The target is glutathione peroxidase from an unclassified Candidatus Cardinium: MHTNTAKDFSFTLLDGTLFKFSNQDVLVVNTASQCGFARQFNALQELHDRYHAQGFTVLGVSSQSFRKQEFDQPCEIAAAIKNKCNRVTFPITQLAAVRGKSIHPFYAWAATQVSLLGRPKWNFHKYLIGKDGRCITWFSSVTDPLAPNVIDAVEAALANQ

The starting design is an 83-residue helical minibinder: MLTRKELRKKIKKIERNFMKGAMKAAEEGVDDEELVDKMNEDFEEVYPNIDNDPEIAKKIEKLEKKAEKVLKKIKKIQKKRKQ

Folding the sequences together gives this model.
């Protein structure tokens, strides 16, 4: 019987190419460049730099779902992120809804993998997706990407084959 | 912009309101999603006021985890009542 994993879904990146979940551990973060939490872009890049060579990727999912704190167009989104962190190299998607009627299929699936409180409540909510496409855990919008619990979870995921 | 003291008060109020709703849900079978939606509305009023404050962030994380445990208990109670 086929069971859905994150590998069944994709995102369109800012440059129009597709991101697909593969044999990497992925931290999926719904981002908004006009949010006060946009300062987390620097910590997300540091997390990405630290672990990317070991098979880890940060995926920033551009979203207007919370107070419309993101621009409409991919070029505007790219420029705004560059102003917050000029060295971002992890993939960033075009706009996707993380809640509501138009919710992106990945987020609709992820919502079934966690408790009701593990769903996105604000910008910079985080899902950790394992190499096998399963949802390992979630982290709150207020959790710093470099917090010990995030680091421990990423390292544990990397150690798991 | 809210002070740390004001944010602590708002977080405590969110917790109290959630716990009252949880008791009602356990006793009367109110929908879990309605309870969480109300809490999420309350959080949306707090999140814009949070600066990079580790104390407040930790309080929010603890409240989220506590609420998760309470929701699991409500599910068990409601399941037993229907059996």
């Amino acid at each position: 019987m086929h069971t859905n994993t994150a590998k069944d879904f994709s995102f369109t990146l800012l440059d129009g190419t597709l991101f697909k979940f593969s044999n990497q551990d992925v931290l999926v973060v719904n981002t908004a460049s006009q949010c006060g939490f946009a300062r987390q872009f620097n910590a997300l890049q540091e997390l990405h730099d630290r672990y990317h060579a070991q098979g880890f990727t940060v995926l920033g999912v551009s979203s207007q779902s919370f107070r419309k704190q993101e621009f409409d167009q991919p070029c505007e989104i790219a420029a705004a992120i560059k102003n917050k962190c000029n060295r971002v190299t992890f993939p960033i998607t075009q706009l996707a809804a993380v809640r509501g009627k138009s919710i992106h299929p990945f987020y609709a699936w992820a919502a079934t993998q966690v408790s009701l409180l593990g769903r996105p409540k604000w910008n910079f909510h985080k899902y950790l997706i394992g190499k096998d496409g399963r949802c390992i855990t979630w982290f709150s919008s207020v959790t710093d990407p470099l917090a010990p619990n995030v680091i421990d979870a990423v390292e544990a995921a990397l150690a798991n084959q | 912009m809210l002070t740390r003291k004001e944010l602590r008060k708002k977080i405590k109020k969110i917790e109290r309101n959630f716990m009252k709703g949880a008791m009602k849900a356990a006793e009367e079978g109110v929908d879990d999603e309605e309870l969480v939606d109300k809490m999420n509305e309350d959080f949306e009023e707090v999140y814009p006021n949070i600066d990079n404050d580790p104390e407040i962030a930790k309080k929010i994380e603890k409240l989220e985890k506590k609420a998760e445990k309470v929701l699991k208990k409500i599910k068990k109670i409601q399941k037993k009542r229907k059996q």

The target site combines exposed hydrophobic side chains (Phe37, Leu116, Leu117, Trp122, Val142) with basic ones (Arg39, Arg67, Arg99, Lys121). The binder meets it mainly through helices 2 and 3 and their connecting loop. Every structure and outcome here is a prediction, with no measured affinity behind it. Changes always name binder residues, and their contact partners belong to the target.

The first variant is Glu33Leu+Glu44Asp+Glu68Gln. In helix 2, Glu33 rests on Leu116 and Glu44 engages Arg67, Arg99 and Trp122; in helix 3, Glu68 hydrogen-bonds to Ser115 and Trp138. It scores far below the start. Leu33 still meets Leu116, but the shorter Asp44 keeps only the Arg99 salt bridge and Gln68 loses both hydrogen bonds, suggesting that reach and charge matter.

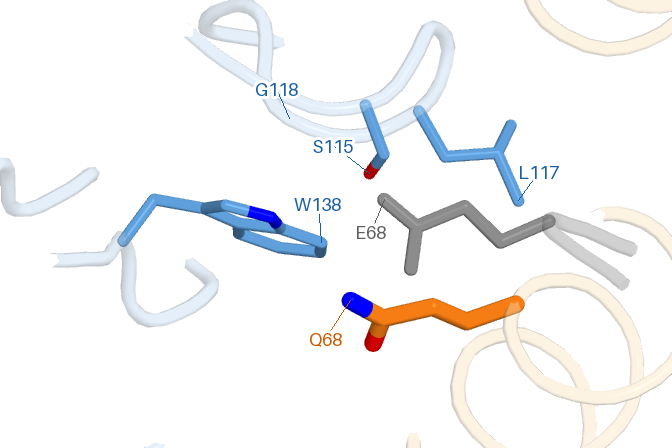
Glu68Gln near Ser115 and Trp138, with the old side chain gray, the new one orange and target residues blue. Each close-up shows one of several predicted models, with close polar atoms joined by dashes; the description keeps to bonds found in a majority of the models.

Asn40Ser+Ile50Met+Asp51Gly alters contacts with Lys121 and Phe37 from helix 2, and a salt bridge to Arg39 from the loop. It scores above the start and is carried forward. Ser40 withdraws from Lys121, Met50 spans Phe37 and Val142, and Gly51 hydrogen-bonds to Arg39 through its backbone. Wider hydrophobic coverage may help, though no change is isolated.

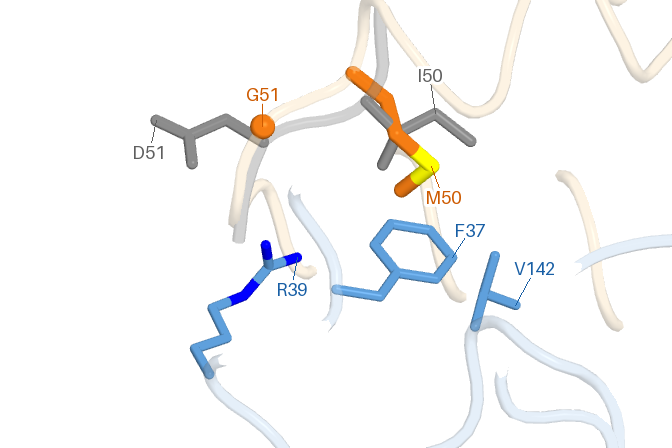
Ile50Met and Asp51Gly with target Phe37, Arg39 and Val142.

Glu44Met+Pro48Met+Glu68Phe replaces two hydrogen-bonding glutamates and a helix 2 proline lying against Trp122. The result falls below the best design so far. Met44 reaches Phe66 and Met48 reaches Arg67, but this packing apparently cannot repay the glutamates' lost salt bridge and hydrogen bonds.

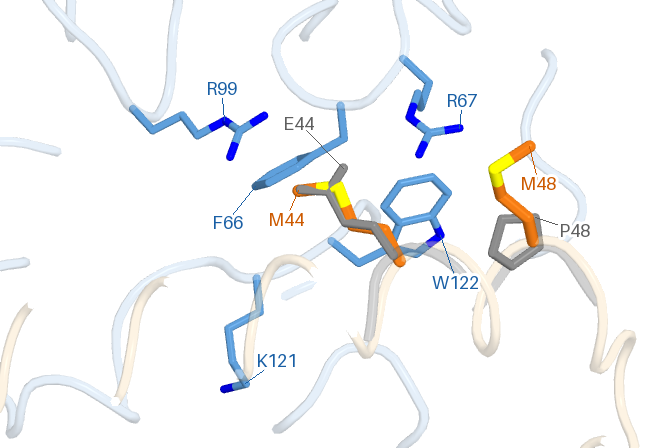
Glu44Met and Pro48Met with target Phe66, Arg67, Arg99 and Trp122.

In Asp32Met+Glu33Thr+Leu71Glu, the two helix 2 residues only graze the target near Leu116, while Leu71 in helix 3 leans on Leu117. This variant scores far above the best design so far and takes its place. Met32 and Thr33 remain peripheral, but Glu71 hydrogen-bonds to the backbone of Leu116 and Leu117. A carboxylate suits exposed amide groups at the start of a helix, making this the likeliest explanation. Elsewhere, Glu61 gains a bond to Asn149 and Lys75 settles against Leu116.

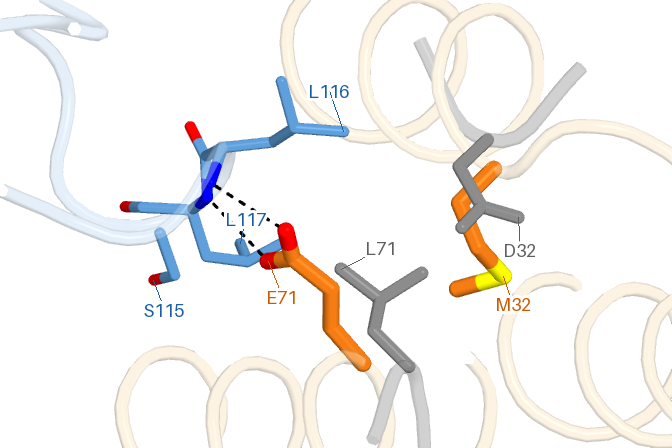
Leu71Glu and Asp32Met beside target Ser115, Leu116 and Leu117.

Met39Phe+Asn52Gly+Glu68Asp involves a glancing helix 2 contact with Leu117, the loop's hydrogen bond to Arg39, and Glu68's two bonds. It scores about level and is not kept. Phe39 packs against Leu117 and Lys121, perhaps offsetting the bonds lost to Arg39 and Trp138. Asp68 still reaches Ser115.

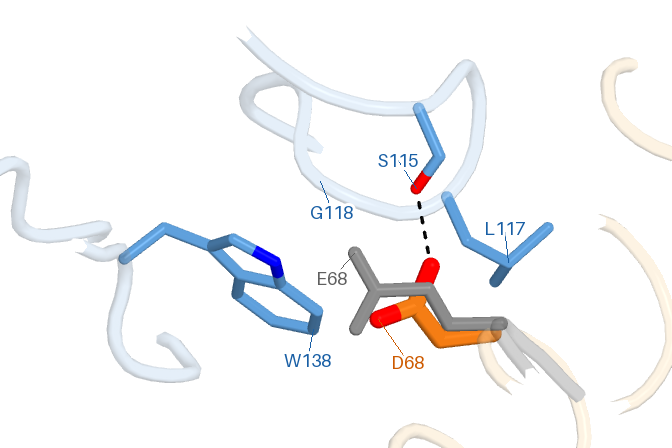
Glu68Asp near target Ser115, Leu117 and Trp138.

Pro48Ala+Glu68Asp+Val70Thr again shortens position 68, along with changing the proline on Trp122 and a helix 3 valine with no steady partner. The outcome is essentially unchanged, so the best design so far stays. Ala48 still touches Trp122, Asp68 holds Ser115, and Thr70 remains uninvolved. Either acid seems acceptable at 68.

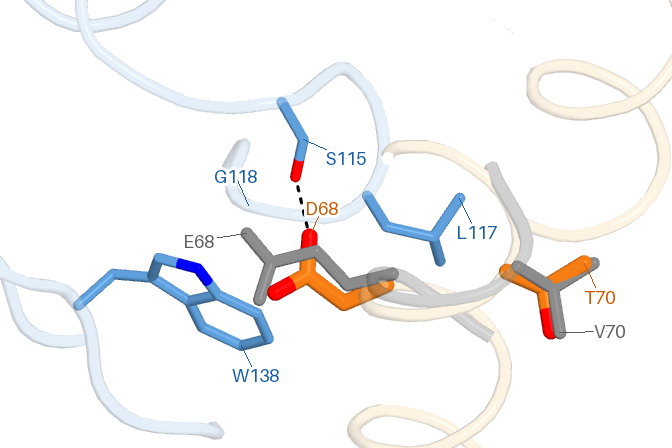
Glu68Asp and Val70Thr, shown with target Ser115 and Trp138.

Glu44Asp+Ala57Arg+Ala67Arg shortens the acid that pairs with Arg99 and enlarges two helix 3 alanines facing Val142 and Leu117. It scores far below the best design so far. No reliable pose emerges, so contacts cannot explain why, though arginines could crowd these spots and be repelled by the basic surface.

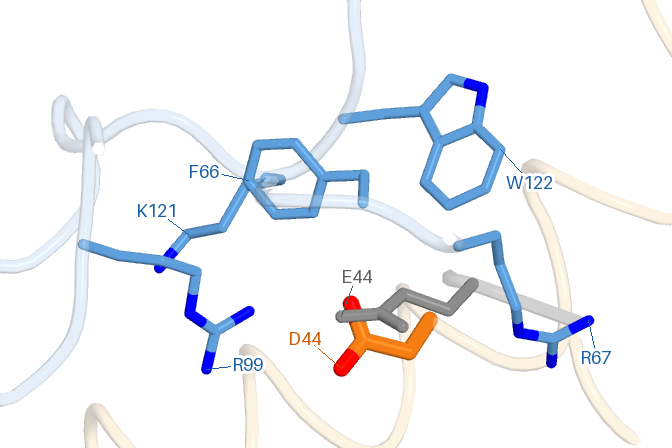
Glu44Asp with target Arg67, Arg99 and Trp122.

Thr33Met+Glu64Trp+Lys65Glu alters a light touch on Leu116 and two helix 3 links: Glu64 to Lys121 and Ser140, and Lys65 to the Trp138 backbone. The variant lands far below the best design so far. Met33 and Trp64 find hydrophobic contacts, but Glu65 disengages and all those polar links vanish, probably at greater cost.

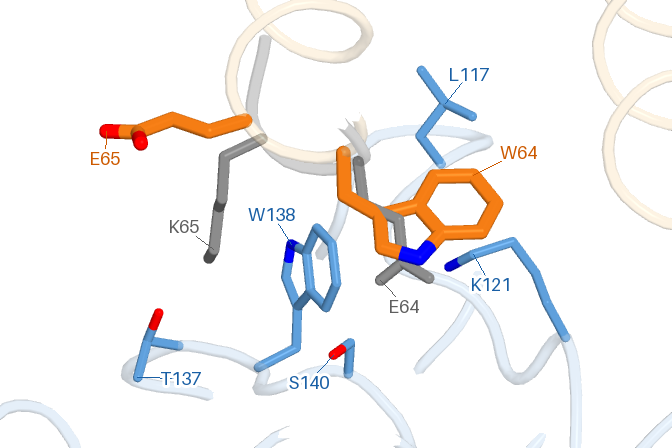
Glu64Trp and Lys65Glu near target Lys121, Trp138 and Ser140.

Glu44Ser+Glu64His+Lys72Arg replaces the partners of Arg99 and Lys121, plus a helix 3 lysine that brushes Ser115. It too scores far below. Ser44 hydrogen-bonds to Arg67, His64 lies against Lys121 and Trp138, and Arg72 has no lasting contact. The loss of both salt bridges is the likely cause.

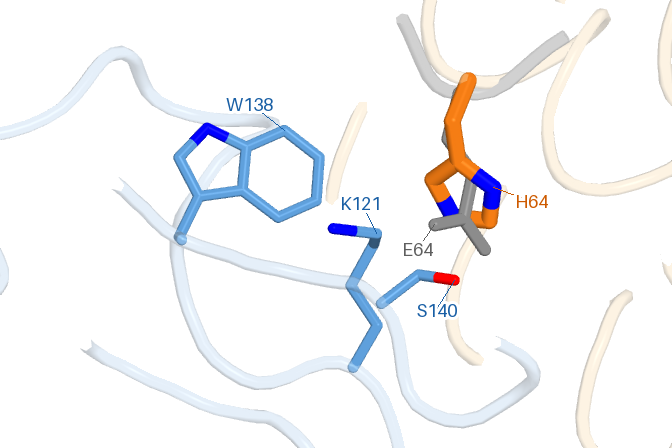
Glu64His with target Lys121, Trp138 and Ser140.

Glu45Tyr+Gly51Gln+Glu71Met changes a helix 2 salt bridge to Arg67, the loop's backbone bond to Arg39, and the acid at Leu116 and Leu117. It comes out far below the best design so far. Tyr45 and Gln51 contribute little contact, while Met71 covers both leucines but has no carboxylate for their backbone. Any of these losses could matter.

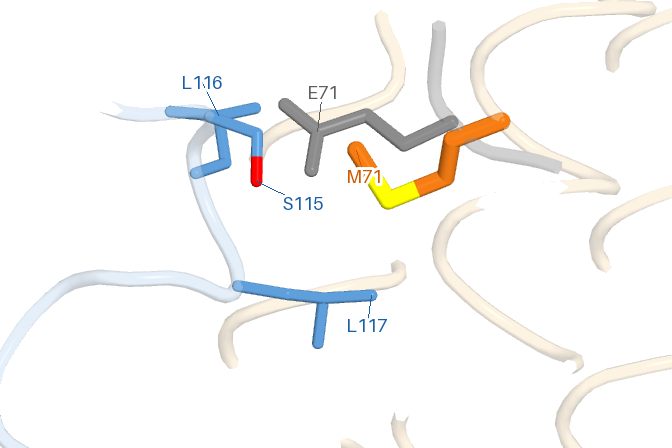
Glu71Met beside target Ser115, Leu116 and Leu117.

Phe18Ala+Met39Val+Ala67Glu changes residues from all three helices that surround Leu117, Met39 only loosely. The score is far below that of the best design so far. Glu67 pairs with Lys121, but Ala18 and Val39 recede and Val36 also loses Leu117. An extra salt bridge seemingly cannot make up for uncovering this leucine, and the binder's own core may suffer too.

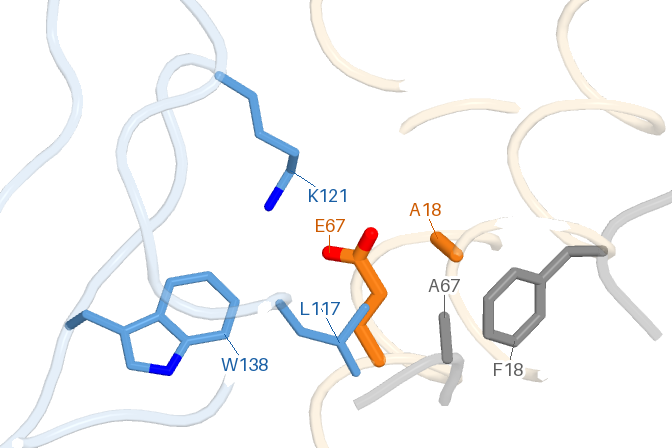
Ala67Glu and Phe18Ala with target Leu117 and Lys121.

Phe43Tyr+Ala57Gly+Glu71Phe involves a faint helix 2 contact with Lys121, the methyl group on Val142, and Glu71's backbone partners. This combination also scores far below. Tyr43 and Phe71 both pack against the target, but the hydrogen bonds from 71 disappear. Gly57 nearly loses Val142 and may loosen its helix.

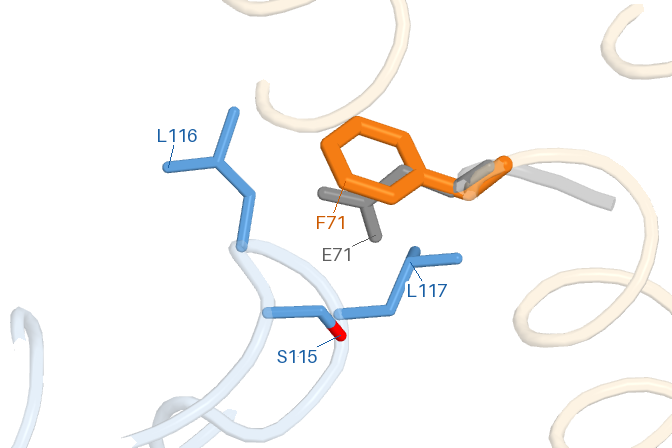
Glu71Phe beside target Ser115, Leu116 and Leu117.

Met39Phe+Ser40Asn+Glu71Leu enlarges residues that skim Leu117 and Lys121 and replaces the hydrogen-bonding Glu71, restoring the starting residues at 40 and 71. It scores far below the best design so far. Phe39 and Asn40 make closer contact, but Leu71 only rests on Leu117. Since Phe39 appears earlier in a level variant, suspicion falls mainly on the lost backbone bonds.

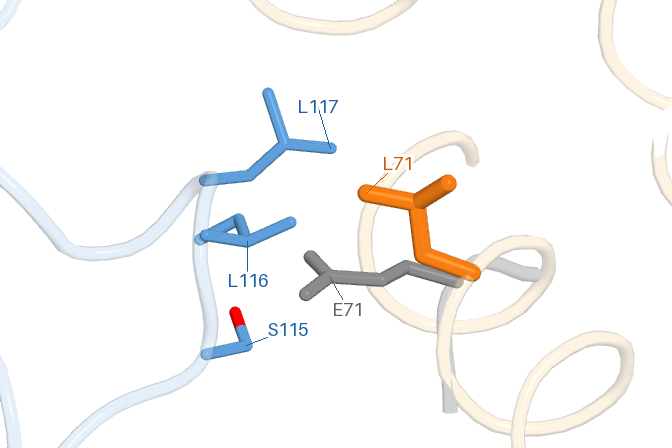
Glu71Leu beside target Ser115, Leu116 and Leu117.

Glu45Gln+Tyr47Pro+Ile60Val alters the partner of Arg67, a helix 2 ring nestled among Phe37, Lys121, Trp122 and Val142, and a helix 3 contact with Val142. It drops far below the best design so far. Val60 keeps its contact, but Gln45 cannot form the salt bridge. Pro47 leaves the ring's place empty and may distort the helix.

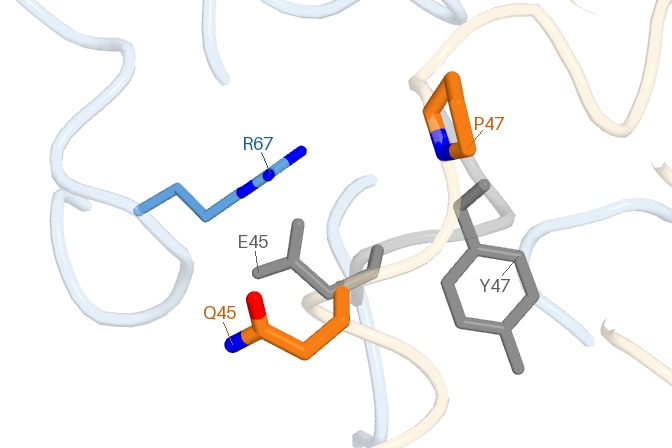
Tyr47Pro and Glu45Gln with target Arg67, the old binder laid onto the new pose.

Glu45Val+Glu64Asp+Glu71Lys changes the acids that hold Arg67, Lys121 and the backbone of Leu116 and Leu117. It scores far below, with no dependable pose to interpret. Removing, shortening and reversing these charges together plausibly disrupts several anchors at once.

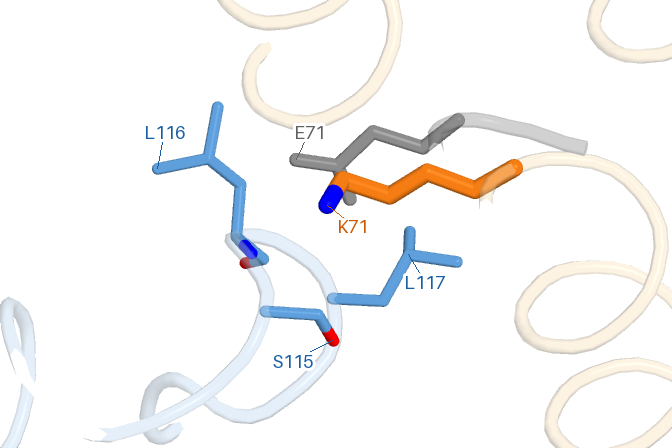
Glu71Lys beside target Ser115, Leu116 and Leu117.

Glu45Gln+Tyr47Thr+Gly51Leu revisits the Arg67 salt bridge, the central ring and the loop's bond to Arg39. Again the variant scores far below the best design so far. Gln45 hardly meets Arg67, and Leu51 trades the bond for packing on Gly36 and Phe37. Thr47 retains Phe37 and Trp122 but seems too small to reach Lys121 and Val142.

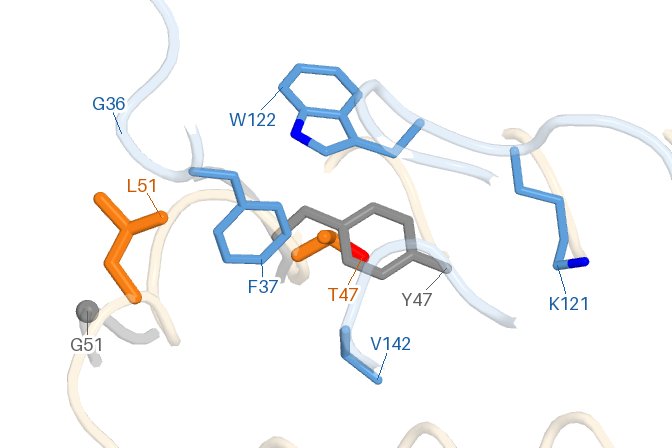
Tyr47Thr and Gly51Leu with target Gly36, Phe37, Trp122 and Val142.

Tyr47Phe+Pro48Arg+Gly51Phe changes that same ring and loop residue, along with the proline on Trp122. It scores about even with the best design so far and is not adopted. Phe47 preserves the tyrosine's packing, suggesting that the hydroxyl is dispensable. Arg48 lies on Trp122 despite the nearby like charge of Arg67, and Phe51 merely brushes Phe37.

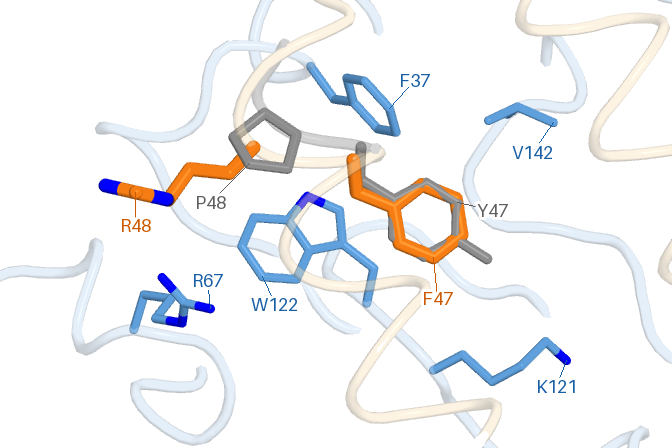
Tyr47Phe and Pro48Arg with target Phe37, Arg67, Trp122 and Val142.

The best design overall carries Asp32Met+Glu33Thr+Asn40Ser+Ile50Met+Asp51Gly+Leu71Glu and scores far above the start, with a confidently predicted interface: MLTRKELRKKIKKIERNFMKGAMKAAEEGVDMTELVDKMSEDFEEVYPNMGNDPEIAKKIEKLEKKAEKVEKKIKKIQKKRKQ

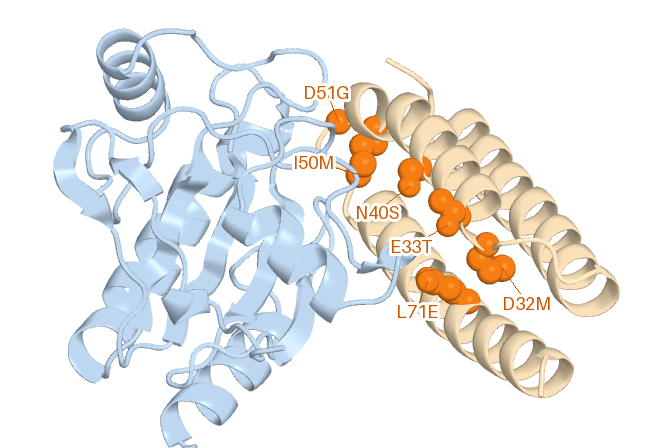
The final complex, with the target pale blue, the binder pale orange and side chains that differ from the start as orange spheres.

The predictions favor hydrophobic cover held in place by well-positioned acids, although grouped changes leave each residue's share uncertain. Binder position 47 wants an aromatic ring among target Phe37, Lys121, Trp122 and Val142, supported by Met50, Ala57 and Ile60 around Val142. Binder Phe18, Val36 and Ala67 cover target Leu117. Glutamate is favored at 71 for the backbone of Leu116 and Leu117, and at 44, 45 and 64 for target Arg99, Arg67 and Lys121, respectively. Position 68 accepts either acid facing Ser115, while 48 tolerates side chains as different as alanine and arginine.

The predictions argue against shrinking the ring at 47, uncovering Leu117, putting arginine at 57 and 67, or shortening the glutamates at 44 and 64. Above all, they discourage exchanging the anchoring acids for hydrophobic side chains, even at 71, where the neighboring leucines make that exchange look natural.